Nanobody substitutions against a Rubrivivax C-type lysozyme inhibitor domain-containing protein

The target is a C-type lysozyme inhibitor domain-containing protein from Rubrivivax.

Target sequence: MKRLVFFAPVAATACAAPTVDEIHALFACDDGRTLDVVFVPERELARLAWDGDTLELPQQRTGSGYAYSNGRVGLRGKGTELQLEIGRRVPVDCREVRRKPLAER

Starting nanobody binder (numbered sequentially, not by an antibody scheme): EVQLVESGGGLVQTGGSLRLSCTASGSISSFLFMGWYRQVPGTQYELVAGIFSNGEILYEDSVKGRFTISRDNAKNTLYLQMNSLKPEDTGMYYCAGLRKNSTEPSWGQGTQVTVSS

Predicted complex (target, then binder):
Amino acid sequence: MKRLVFFAPVAATACAAPTVDEIHALFACDDGRTLDVVFVPERELARLAWDGDTLELPQQRTGSGYAYSNGRVGLRGKGTELQLEIGRRVPVDCREVRRKPLAER
Amino acid sequence: EVQLVESGGGLVQTGGSLRLSCTASGSISSFLFMGWYRQVPGTQYELVAGIFSNGEILYEDSVKGRFTISRDNAKNTLYLQMNSLKPEDTGMYYCAGLRKNSTEPSWGQGTQVTVSS
């Protein structure tokens, strides 16, 4: 049985390796929504498309995986799994369907 | 649990067309997302085209305008119409579907697409 790994490689090149400034990831969530997220590691933030706008979510400390939050909306993830946290609502489970570094080789 | 079976691959010349089909053993109307992925030789899998449960459609930039994804819920089938094929479209094409509360997508076994010069 074949398993697809959604692990997009960080751009690796020889001399002036192109920086992977942003990682674009799309998720399908259990409540039927889609999440359009851009991770920006150099700035320790994630941008989330939200109701026609963009939320900036600062990185939070975590033991494993990643966490981003502005205090009201949060993303907590590990591997291809992500939980969307909105206020005190029950977190929504989401799965990555696409990951693309924005710097192409 | 749900089985996905691809068909429609083959050898075609540059500029040609192919239509891929992915038939599910169960209802596809409950998938949160279904998509076509391809493995470009020597690289990881990339999403070629996908369709979300809300009807939103996604295409990889390199195939926009040439490929069309669609589905027929009554036939439990996902399609990929591939036009104006180029040698760089050569690869193994996989159908995948993500159901609610699944930790991993369901995958087909793949169908080979070869585009000759």
């Amino acid at each position: 049985m074949k398993r697809l790994v959604f692990f997009a490689p960080v751009a690796a090149t020889a001399c002036a390796a192109p920086t992977v400034d942003e990682i674009h990831a799309l998720f399908a969530c259990d409540d039927g929504r889609t999440l359009d997220v851009v991770f920006v590691p150099e700035r320790e933030l994630a941008r989330l498309a939200w109701d026609g706008d963009t939320l900036e979510l600062p990185q939070q400390r975590t033991g494993s995986g990643y966490a981003y939050s502005n205090g009201r909306v949060g993303l907590r993830g590990k591997g291809t799994e992500l939980q969307l946290e909105i206020g005190r609502r029950v977190p929504v489970d989401c799965r990555e369907v696409r990951r693309k570094p924005l710097a192409e080789r | 649990e749900v089985q996905l079976v691809e068909s429609g691959g083959g050898l075609v010349q540059t500029g040609g067309s192919l239509r891929l089909s992915c038939t599910a053993s169960g209802s596809i109307s409950s998938f949160l997302f279904m998509g076509w992925y391809r493995q470009v030789p020597g690289t990881q899998y990339e999403l070629v085209a996908g369709i979300f449960s809300n009807g939103e459609i996604l295409y990889e930039d390199s195939v926009k305008g040439r490929f069309t994804i669609s589905r027929d819920n009554a036939k439990n089938t996902l399609y990929l119409q591939m036009n104006s094929l180029k040698p760089e479209d050569t690869g193994m094409y996989y159908c995948a579907g993500l159901r609610k509360n699944s930790t991993e997508p369901s995958w087909g076994q793949g169908t080979q697409v070869t585009v000759s010069s």

All structures and binding outcomes here are computed predictions, and none comes from an assay.

Design 1. Phe33Leu/Glu104Gln/Pro105Ile has a strongly negative predicted binding outlook against the starting binder, the first baseline. In that baseline, CDR1 Phe33 rests against target Val97, CDR3 Glu104 forms a salt bridge with target Arg3, and binder Pro105 makes no lasting contact. The variant cannot be placed reliably, so the smaller hydrophobic group, lost charge and freer backbone all remain possible causes.

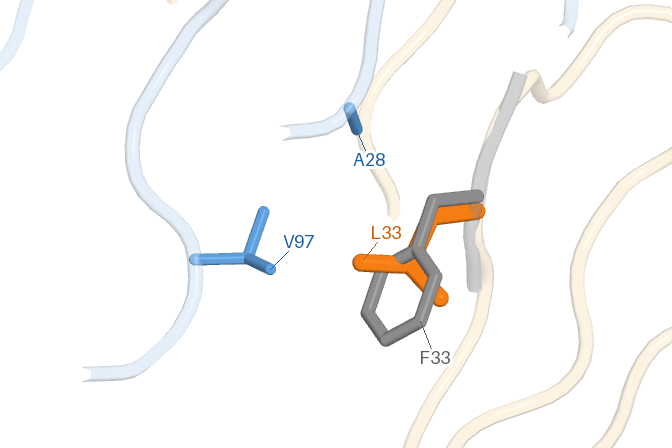
Phe33Leu near target Ala28 and Val97, with the old side chain in gray, the new one in orange and target residues in blue. Each close-up shows one of several predicted models, with close polar atoms joined by dashes; the text follows the consensus of the predictions, so the two can differ.

Design 2. With Ser53Ile/Leu58Val/Ser102Ala on the binder, predicted affinity increases relative to the baseline. In CDR2, Ile53 packs against target Gly32, which serine only grazed, and Val58 keeps the contact with target Leu26. CDR3 Ala102 retains the backbone hydrogen bond to target Arg95. Isoleucine may help by covering the backbone that glycine leaves exposed, but the whole pose also moves. Binder Phe52 reaches target Leu26, binder Glu56 hydrogen-bonds to target Thr34, and framework Leu47 pairs backbones with target Arg98. Binder Glu60 and Asp61 lose their salt bridges to target Lys100, and binder Asn101 its backbone bond to target Asp30. All three substitutions carry forward.

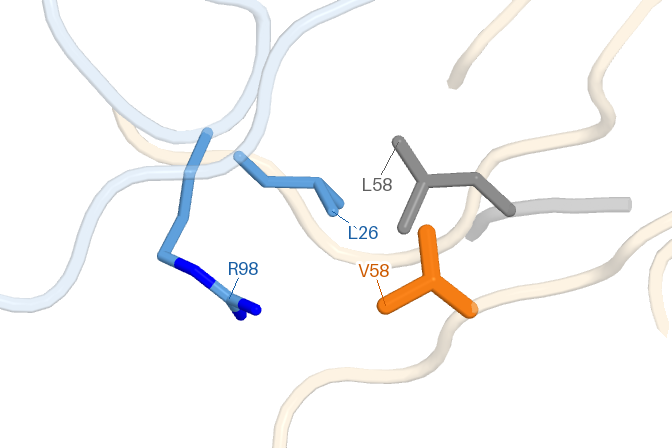
Leu58Val with target Leu26 and Arg98.

Design 3. With Leu32Arg/Glu56Leu/Thr103Phe, the binder is predicted to hold the target far less tightly. In the baseline, CDR1 Leu32 lies against target Cys29 and Asp30, CDR2 Glu56 hydrogen-bonds to target Thr34, and CDR3 Thr103 makes a backbone bond to target Arg95. Leucine cannot replace glutamate's side-chain hydrogen bonding, and the other substitutions add bulk, but no dependable pose emerges to show which matters.

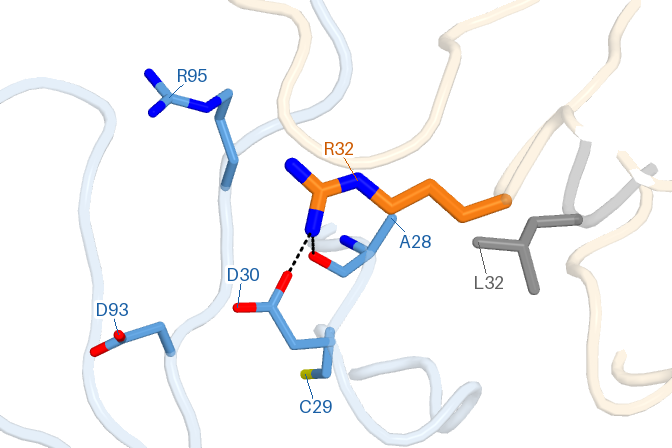
Leu32Arg with target Ala28, Cys29, Asp30, Asp93 and Arg95.

Design 4. Basically, Ser30Asn/Asn101Gly/Thr103Ser leaves predicted binding about where it is. CDR1 position 30 has no stable contact with either side chain, and CDR3 position 101 still only brushes target Asp30. Binder Ser103 loses the backbone bond to target Arg95, and binder Lys100 stops packing against target Asp30, apparently at little net cost. The baseline stays.

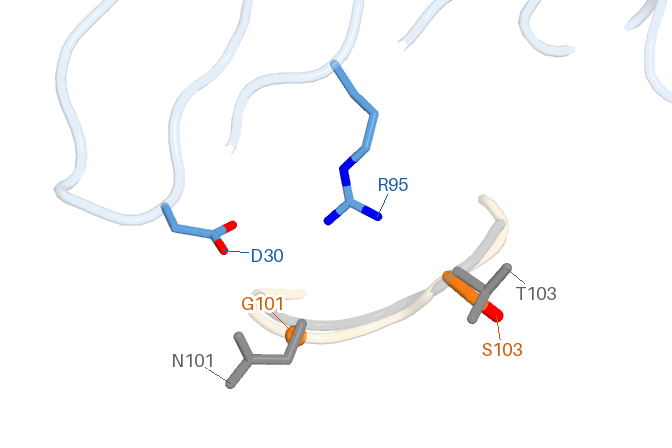
Thr103Ser and Asn101Gly with target Asp30 and Arg95.

Design 5. For Phe33Leu/Val58Ile/Leu98Glu, the computed binding outlook is strongly negative. The baseline's Phe33, Val58 and CDR3 Leu98 pack against target Val97, Leu26 and Arg95 respectively, while the variant finds no convincing placement. Glutamate might seem a natural partner for arginine, but leucine may be useful here for covering that residue's aliphatic stem. Phe33Leu, shared with design 1, is another suspect.

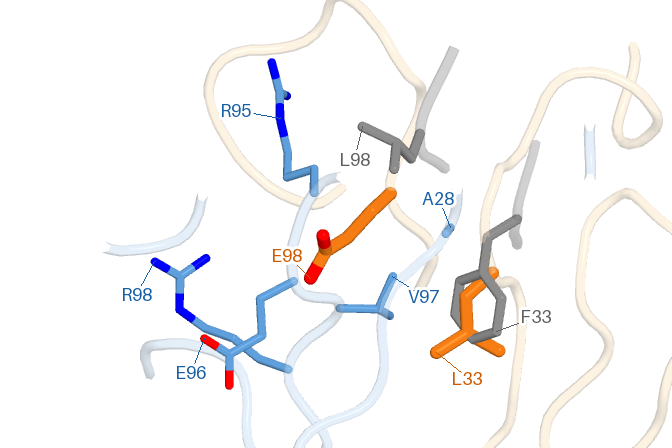
Leu98Glu and Phe33Leu with target Ala28 and Arg95 through Arg98.

Design 6. Variant Asn54Glu/Val58Met/Pro105Trp has much lower predicted affinity than the baseline. Contacts do form: CDR2 Glu54 settles against target Gly32, which asparagine only grazed, CDR3 Trp105 reaches target Val97, and framework Tyr45 meets target Pro101. Binder Met58 stays on target Leu26. However, the hydrogen bonds from binder Leu47 and Glu56 to target Arg98 and Thr34 disappear, suggesting that the larger side chains gain packing at the expense of the existing fit.

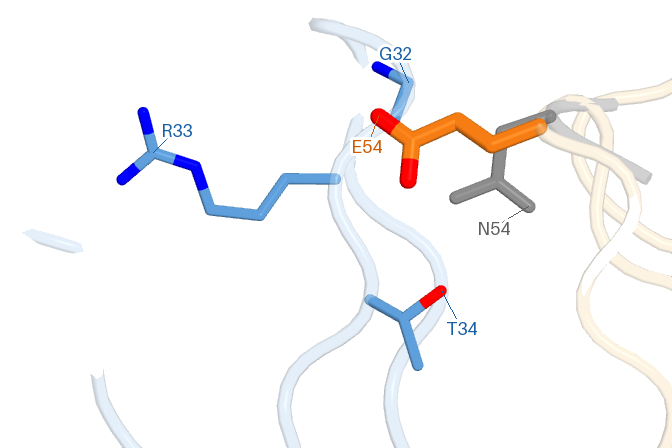
Asn54Glu with target Gly32, Arg33 and Thr34.

Design 7. With Phe33Tyr/Phe52Leu/Val58Thr, the modelled binder appears to bind less tightly. All three positions keep their packing partners, including target Leu26, Ala28, Thr34 and Val97 for CDR2 Leu52, and binder Thr58 adds a hydrogen bond to target Arg99. Elsewhere, binder Leu32 leaves target Cys29 and Asp30 for Arg95, and framework Tyr37 switches its hydrogen bond from the target backbone at Val97 to Arg98. Leucine may cover the largely nonpolar patch less fully than a phenyl ring, though its effect is not isolated.

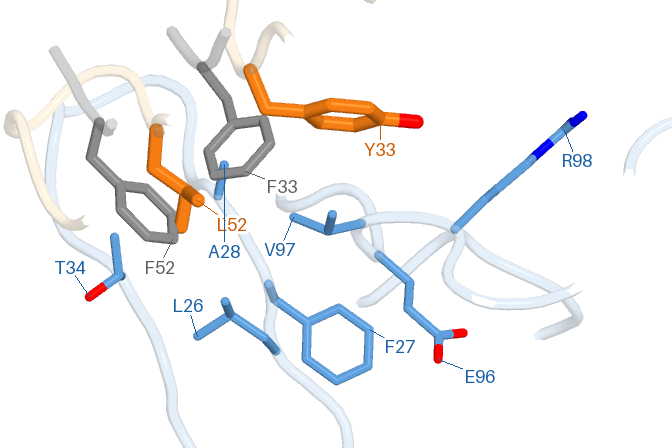
Phe52Leu and Phe33Tyr with target Leu26, Ala28, Thr34, Val97 and their neighbours.

Design 8. Leu32Asn/Phe52Asn/Leu98Met pushes predicted binding sharply downward. No trustworthy pose remains. In the baseline, Leu32 covers target Cys29 and Asp30, Phe52 covers the patch around target Ala28, and Leu98 lies against target Arg95. Two small polar amides are plausibly poor replacements for that hydrophobic packing, while methionine's part is unknown.

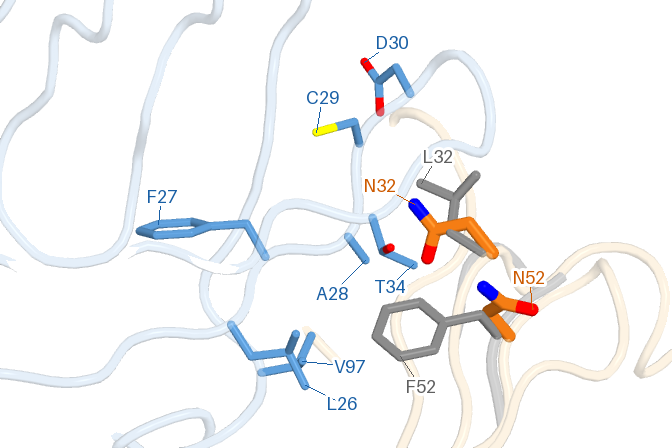
Phe52Asn and Leu32Asn, overlaid on the earlier pose, with target Leu26 through Asp30, Thr34 and Val97.

Design 9. The predicted binding outlook for Ser30Asn/Asn101Gly/Glu104Pro is positive. The pose shifts, and binder Gly101 makes backbone hydrogen bonds to target Asp30 and Arg95, where asparagine only brushed Asp30. Binder Glu60 and Asp61 regain their salt bridges to target Lys100, while binder Leu47 loses its bond to target Arg98. Binder positions 30 and 104 have no steady partner before or after. Design 4 shares the first two substitutions without a gain, so the difference lies in adding Pro104, keeping Thr103, or both. Proline may stiffen CDR3 in a useful shape. All three substitutions join the baseline.

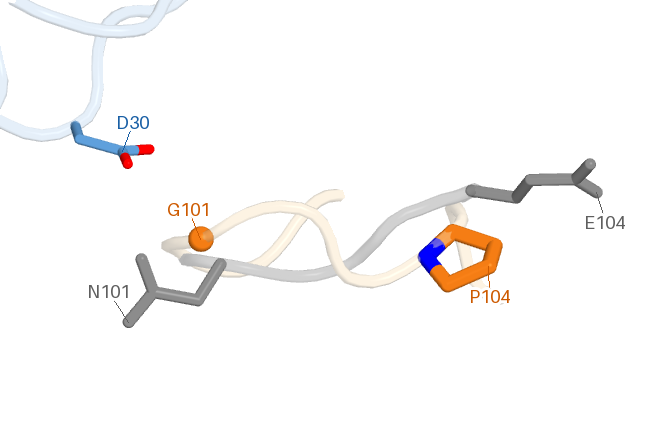
Asn101Gly and Glu104Pro with target Asp30.

Design 10. With Leu32Glu/Phe33Ile/Phe52Tyr on the binder, computed affinity falls far below the new baseline. The complex is too uncertain to assign contacts. Judging from the baseline, binder Glu32 could be repelled by target Asp30, binder Ile33 changes the shape facing target Val97, and binder Tyr52 brings a hydroxyl to a mostly nonpolar patch.

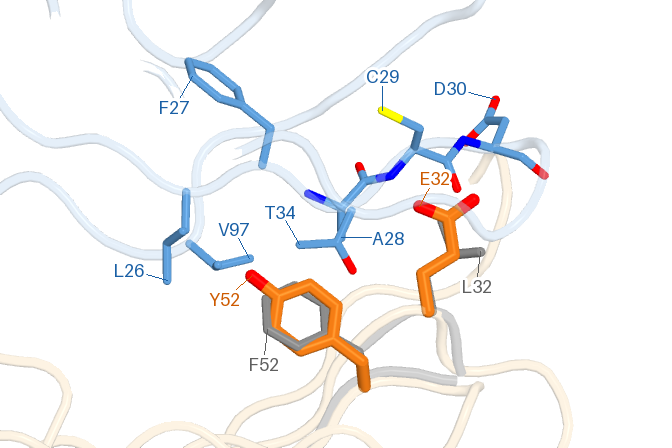
Phe52Tyr and Leu32Glu, overlaid on the earlier pose, with target Leu26 through Asp30, Thr34 and Val97.

Design 11. With Phe33Met/Phe52Tyr/Gly101Tyr, the binder is expected to bind far less tightly. It has no reliable pose. Both binder phenylalanines that meet target Val97 are altered, and a large ring replaces the glycine bonded to target Asp30 and Arg95. Crowding there is plausible, as is a penalty from Phe52Tyr, shared with design 10.

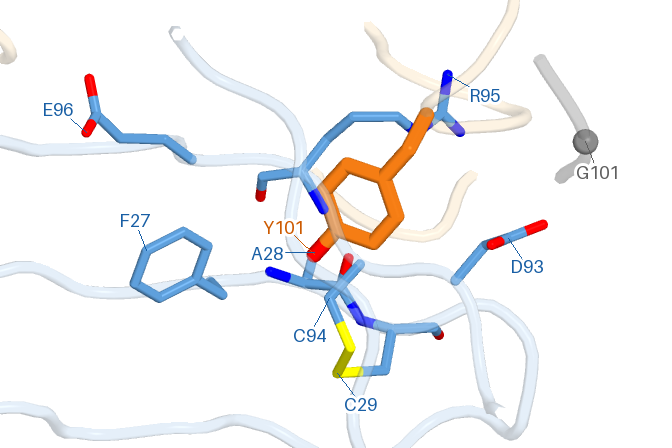
Gly101Tyr, overlaid on the earlier pose, with target Phe27 through Cys29 and Asp93 through Glu96.

Design 12. Basically, Leu32Tyr/Gly101Asn/Thr103Ser moves predicted binding neither up nor down. Binder Tyr32 keeps target Cys29 and Asp30 and extends to Ala28, which binder Phe33 now also touches. Binder Asn54 gains a hydrogen bond to the target Gly32 backbone, and framework Glu46 meets target Leu102. These gains may offset the backbone bonds lost at binder positions 101 and 103. The baseline is retained.

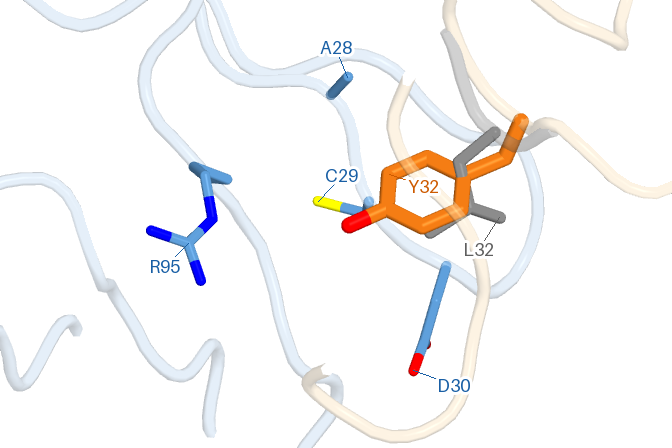
Leu32Tyr, with the old binder overlaid on the new pose, near target Ala28, Cys29, Asp30 and Arg95.

Design 13. Phe33Tyr/Phe52Met/Asn54Thr has a strongly negative modelled binding outlook. Binder Met52 only skims target Leu26, Thr34 and Val97, where phenylalanine packed, and binder Thr54 hardly touches target Gly32. Although binder Tyr33 adds target Ala28, the pose moves, and binder Glu56, Val58 and Gly101 lose their links to target Thr34, Leu26 and Asp30 respectively. A flexible methionine may anchor CDR2 less well than a flat ring.

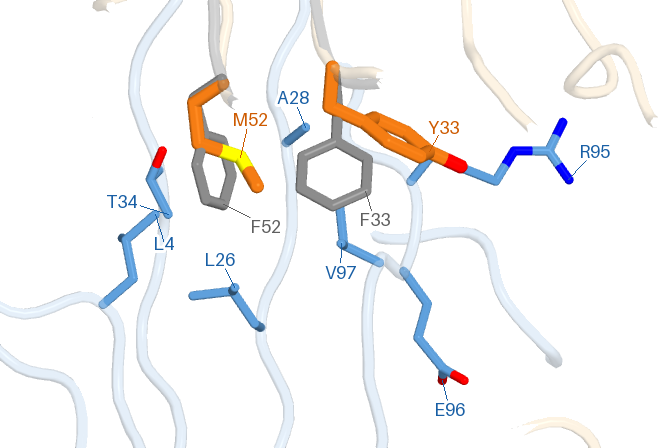
Phe52Met and Phe33Tyr, with the old binder overlaid on the new pose, near target residues including Leu26, Ala28, Thr34 and Val97.

Design 14. Variant Leu32Phe/Asn54Gln/Gly101Glu has lower predicted affinity than the baseline. Binder Phe32 adds target Ala28, as tyrosine did, and binder Gln54 only grazes target Gly32. Binder Glu101 keeps both backbone bonds, so these do not require glycine, but it lies against target Asp93 and near target Glu81. Charge repulsion may contribute, along with the lost packing of binder Phe52 on target Val97 and binder Ile53 on target Gly32.

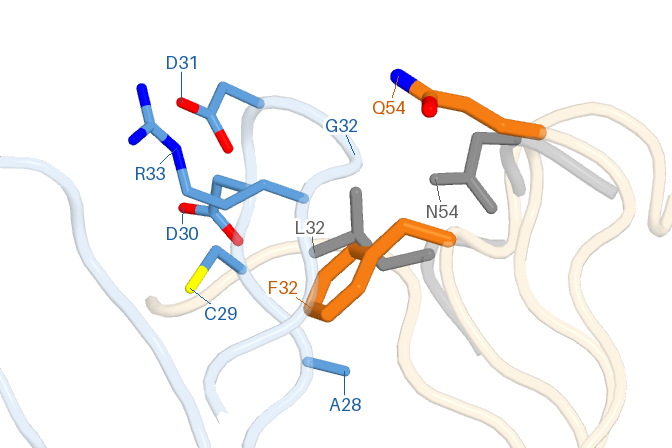
Leu32Phe and Asn54Gln, with the old binder overlaid on the new pose, near target Ala28 through Arg33.

Design 15. With Phe33Val/Gly101Ser/Ala102Gly, the binder is predicted to bind about as tightly as the baseline. Binder Val33 keeps target Val97 and adds Ala28, so a ring is dispensable here in this combination. Binder Ser101 retains both backbone bonds, adds hydrogen bonds to target Asp30 and the Asp93 backbone, and packs along target Asp93, Cys94 and Arg95. Binder Gly102, like alanine, only brushes target Arg95. The contacts do not explain why there is no gain, and the baseline stays.

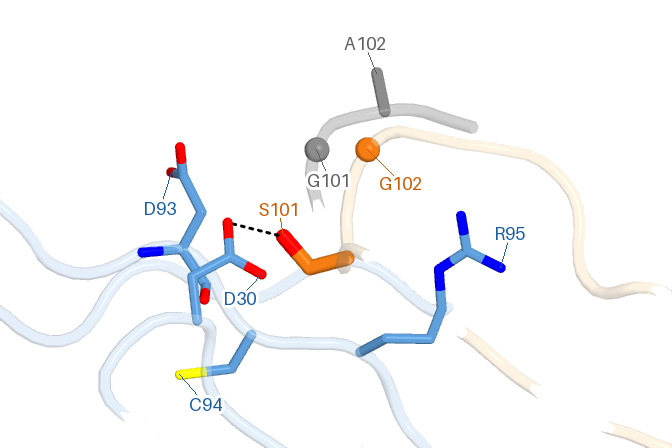
Gly101Ser and Ala102Gly, with the old binder overlaid on the new pose, near target Asp30, Asp93, Cys94 and Arg95.

Design 16. Phe33Arg/Gly101Asn/Ala102Tyr drives predicted binding steeply downward. No credible pose is found. Binder Arg33 puts a charge where phenylalanine met nonpolar target Val97, and binder Tyr102 adds bulk where alanine grazed target Arg95. Gly101Asn is tolerated in design 12, making the other two substitutions likelier causes.

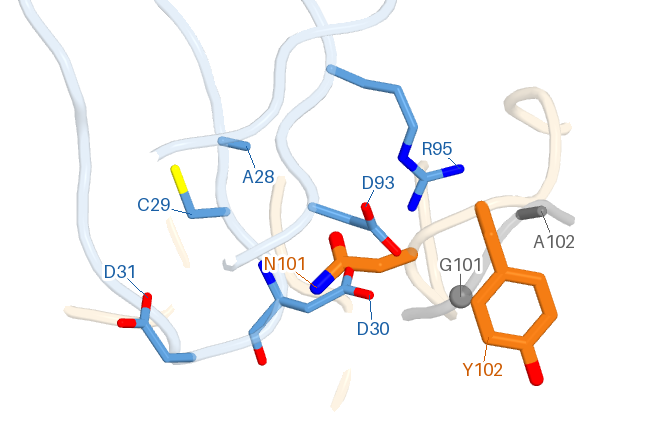
Ala102Tyr and Gly101Asn, overlaid on the earlier pose, with target Ala28 through Asp31, Asp93 and Arg95.

The best overall is design 9, which carries Ser30Asn/Ser53Ile/Leu58Val/Asn101Gly/Ser102Ala/Glu104Pro. Its predicted binding is far better than that of the starting binder, and its interface is modelled with confidence.

Final sequence: EVQLVESGGGLVQTGGSLRLSCTASGSISNFLFMGWYRQVPGTQYELVAGIFINGEIVYEDSVKGRFTISRDNAKNTLYLQMNSLKPEDTGMYYCAGLRKGATPPSWGQGTQVTVSS

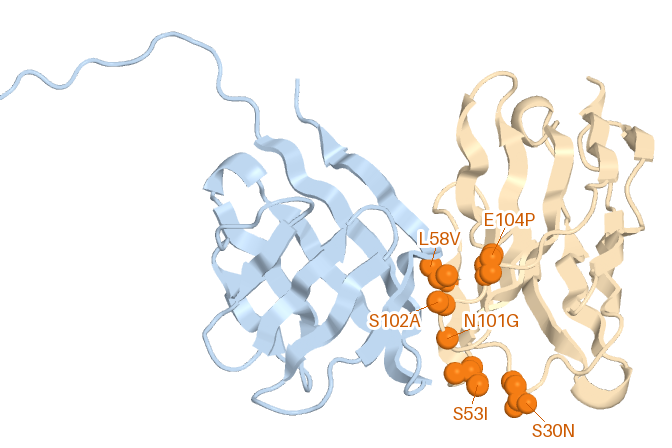
The whole final complex, with the target pale blue, the binder pale orange and side chains that differ from the start as orange spheres.

The predictions favor hydrophobic cover over the target's strands, though every design changes several residues and single-position preferences are inferred. Binder Phe52 spans target Leu26, Ala28, Thr34 and Val97, and every design replacing it fares worse. Beside it, the favored binder has Ile53 on target Gly32, compact Val58 on target Leu26 and Glu56 hydrogen-bonded to target Thr34. In CDR1, leucine or tyrosine at 32 can cover target Cys29 and Asp30, and phenylalanine or valine at 33 can cover target Val97. Other hydrophobic residues at 33 appear only in poorer designs.

In CDR3, the predictions favor Leu98 against target Arg95, Lys100 against target Asp30, and backbone hydrogen bonds from binder Arg99, Gly101 and Thr103 to target Arg95. Glycine or serine suits binder position 101, asparagine is tolerated, and binder Pro104 may support the loop. The framework contributes through Tyr37 to the target Val97 backbone, Leu47 on target Arg98, and acidic Glu60 and Asp61 paired with target Lys100. The predictions disfavor designs with charged or small polar residues at binder position 32, charge at 33 or 98, an acid at 101, or bulky aromatics at 101, 102, 103 or 105.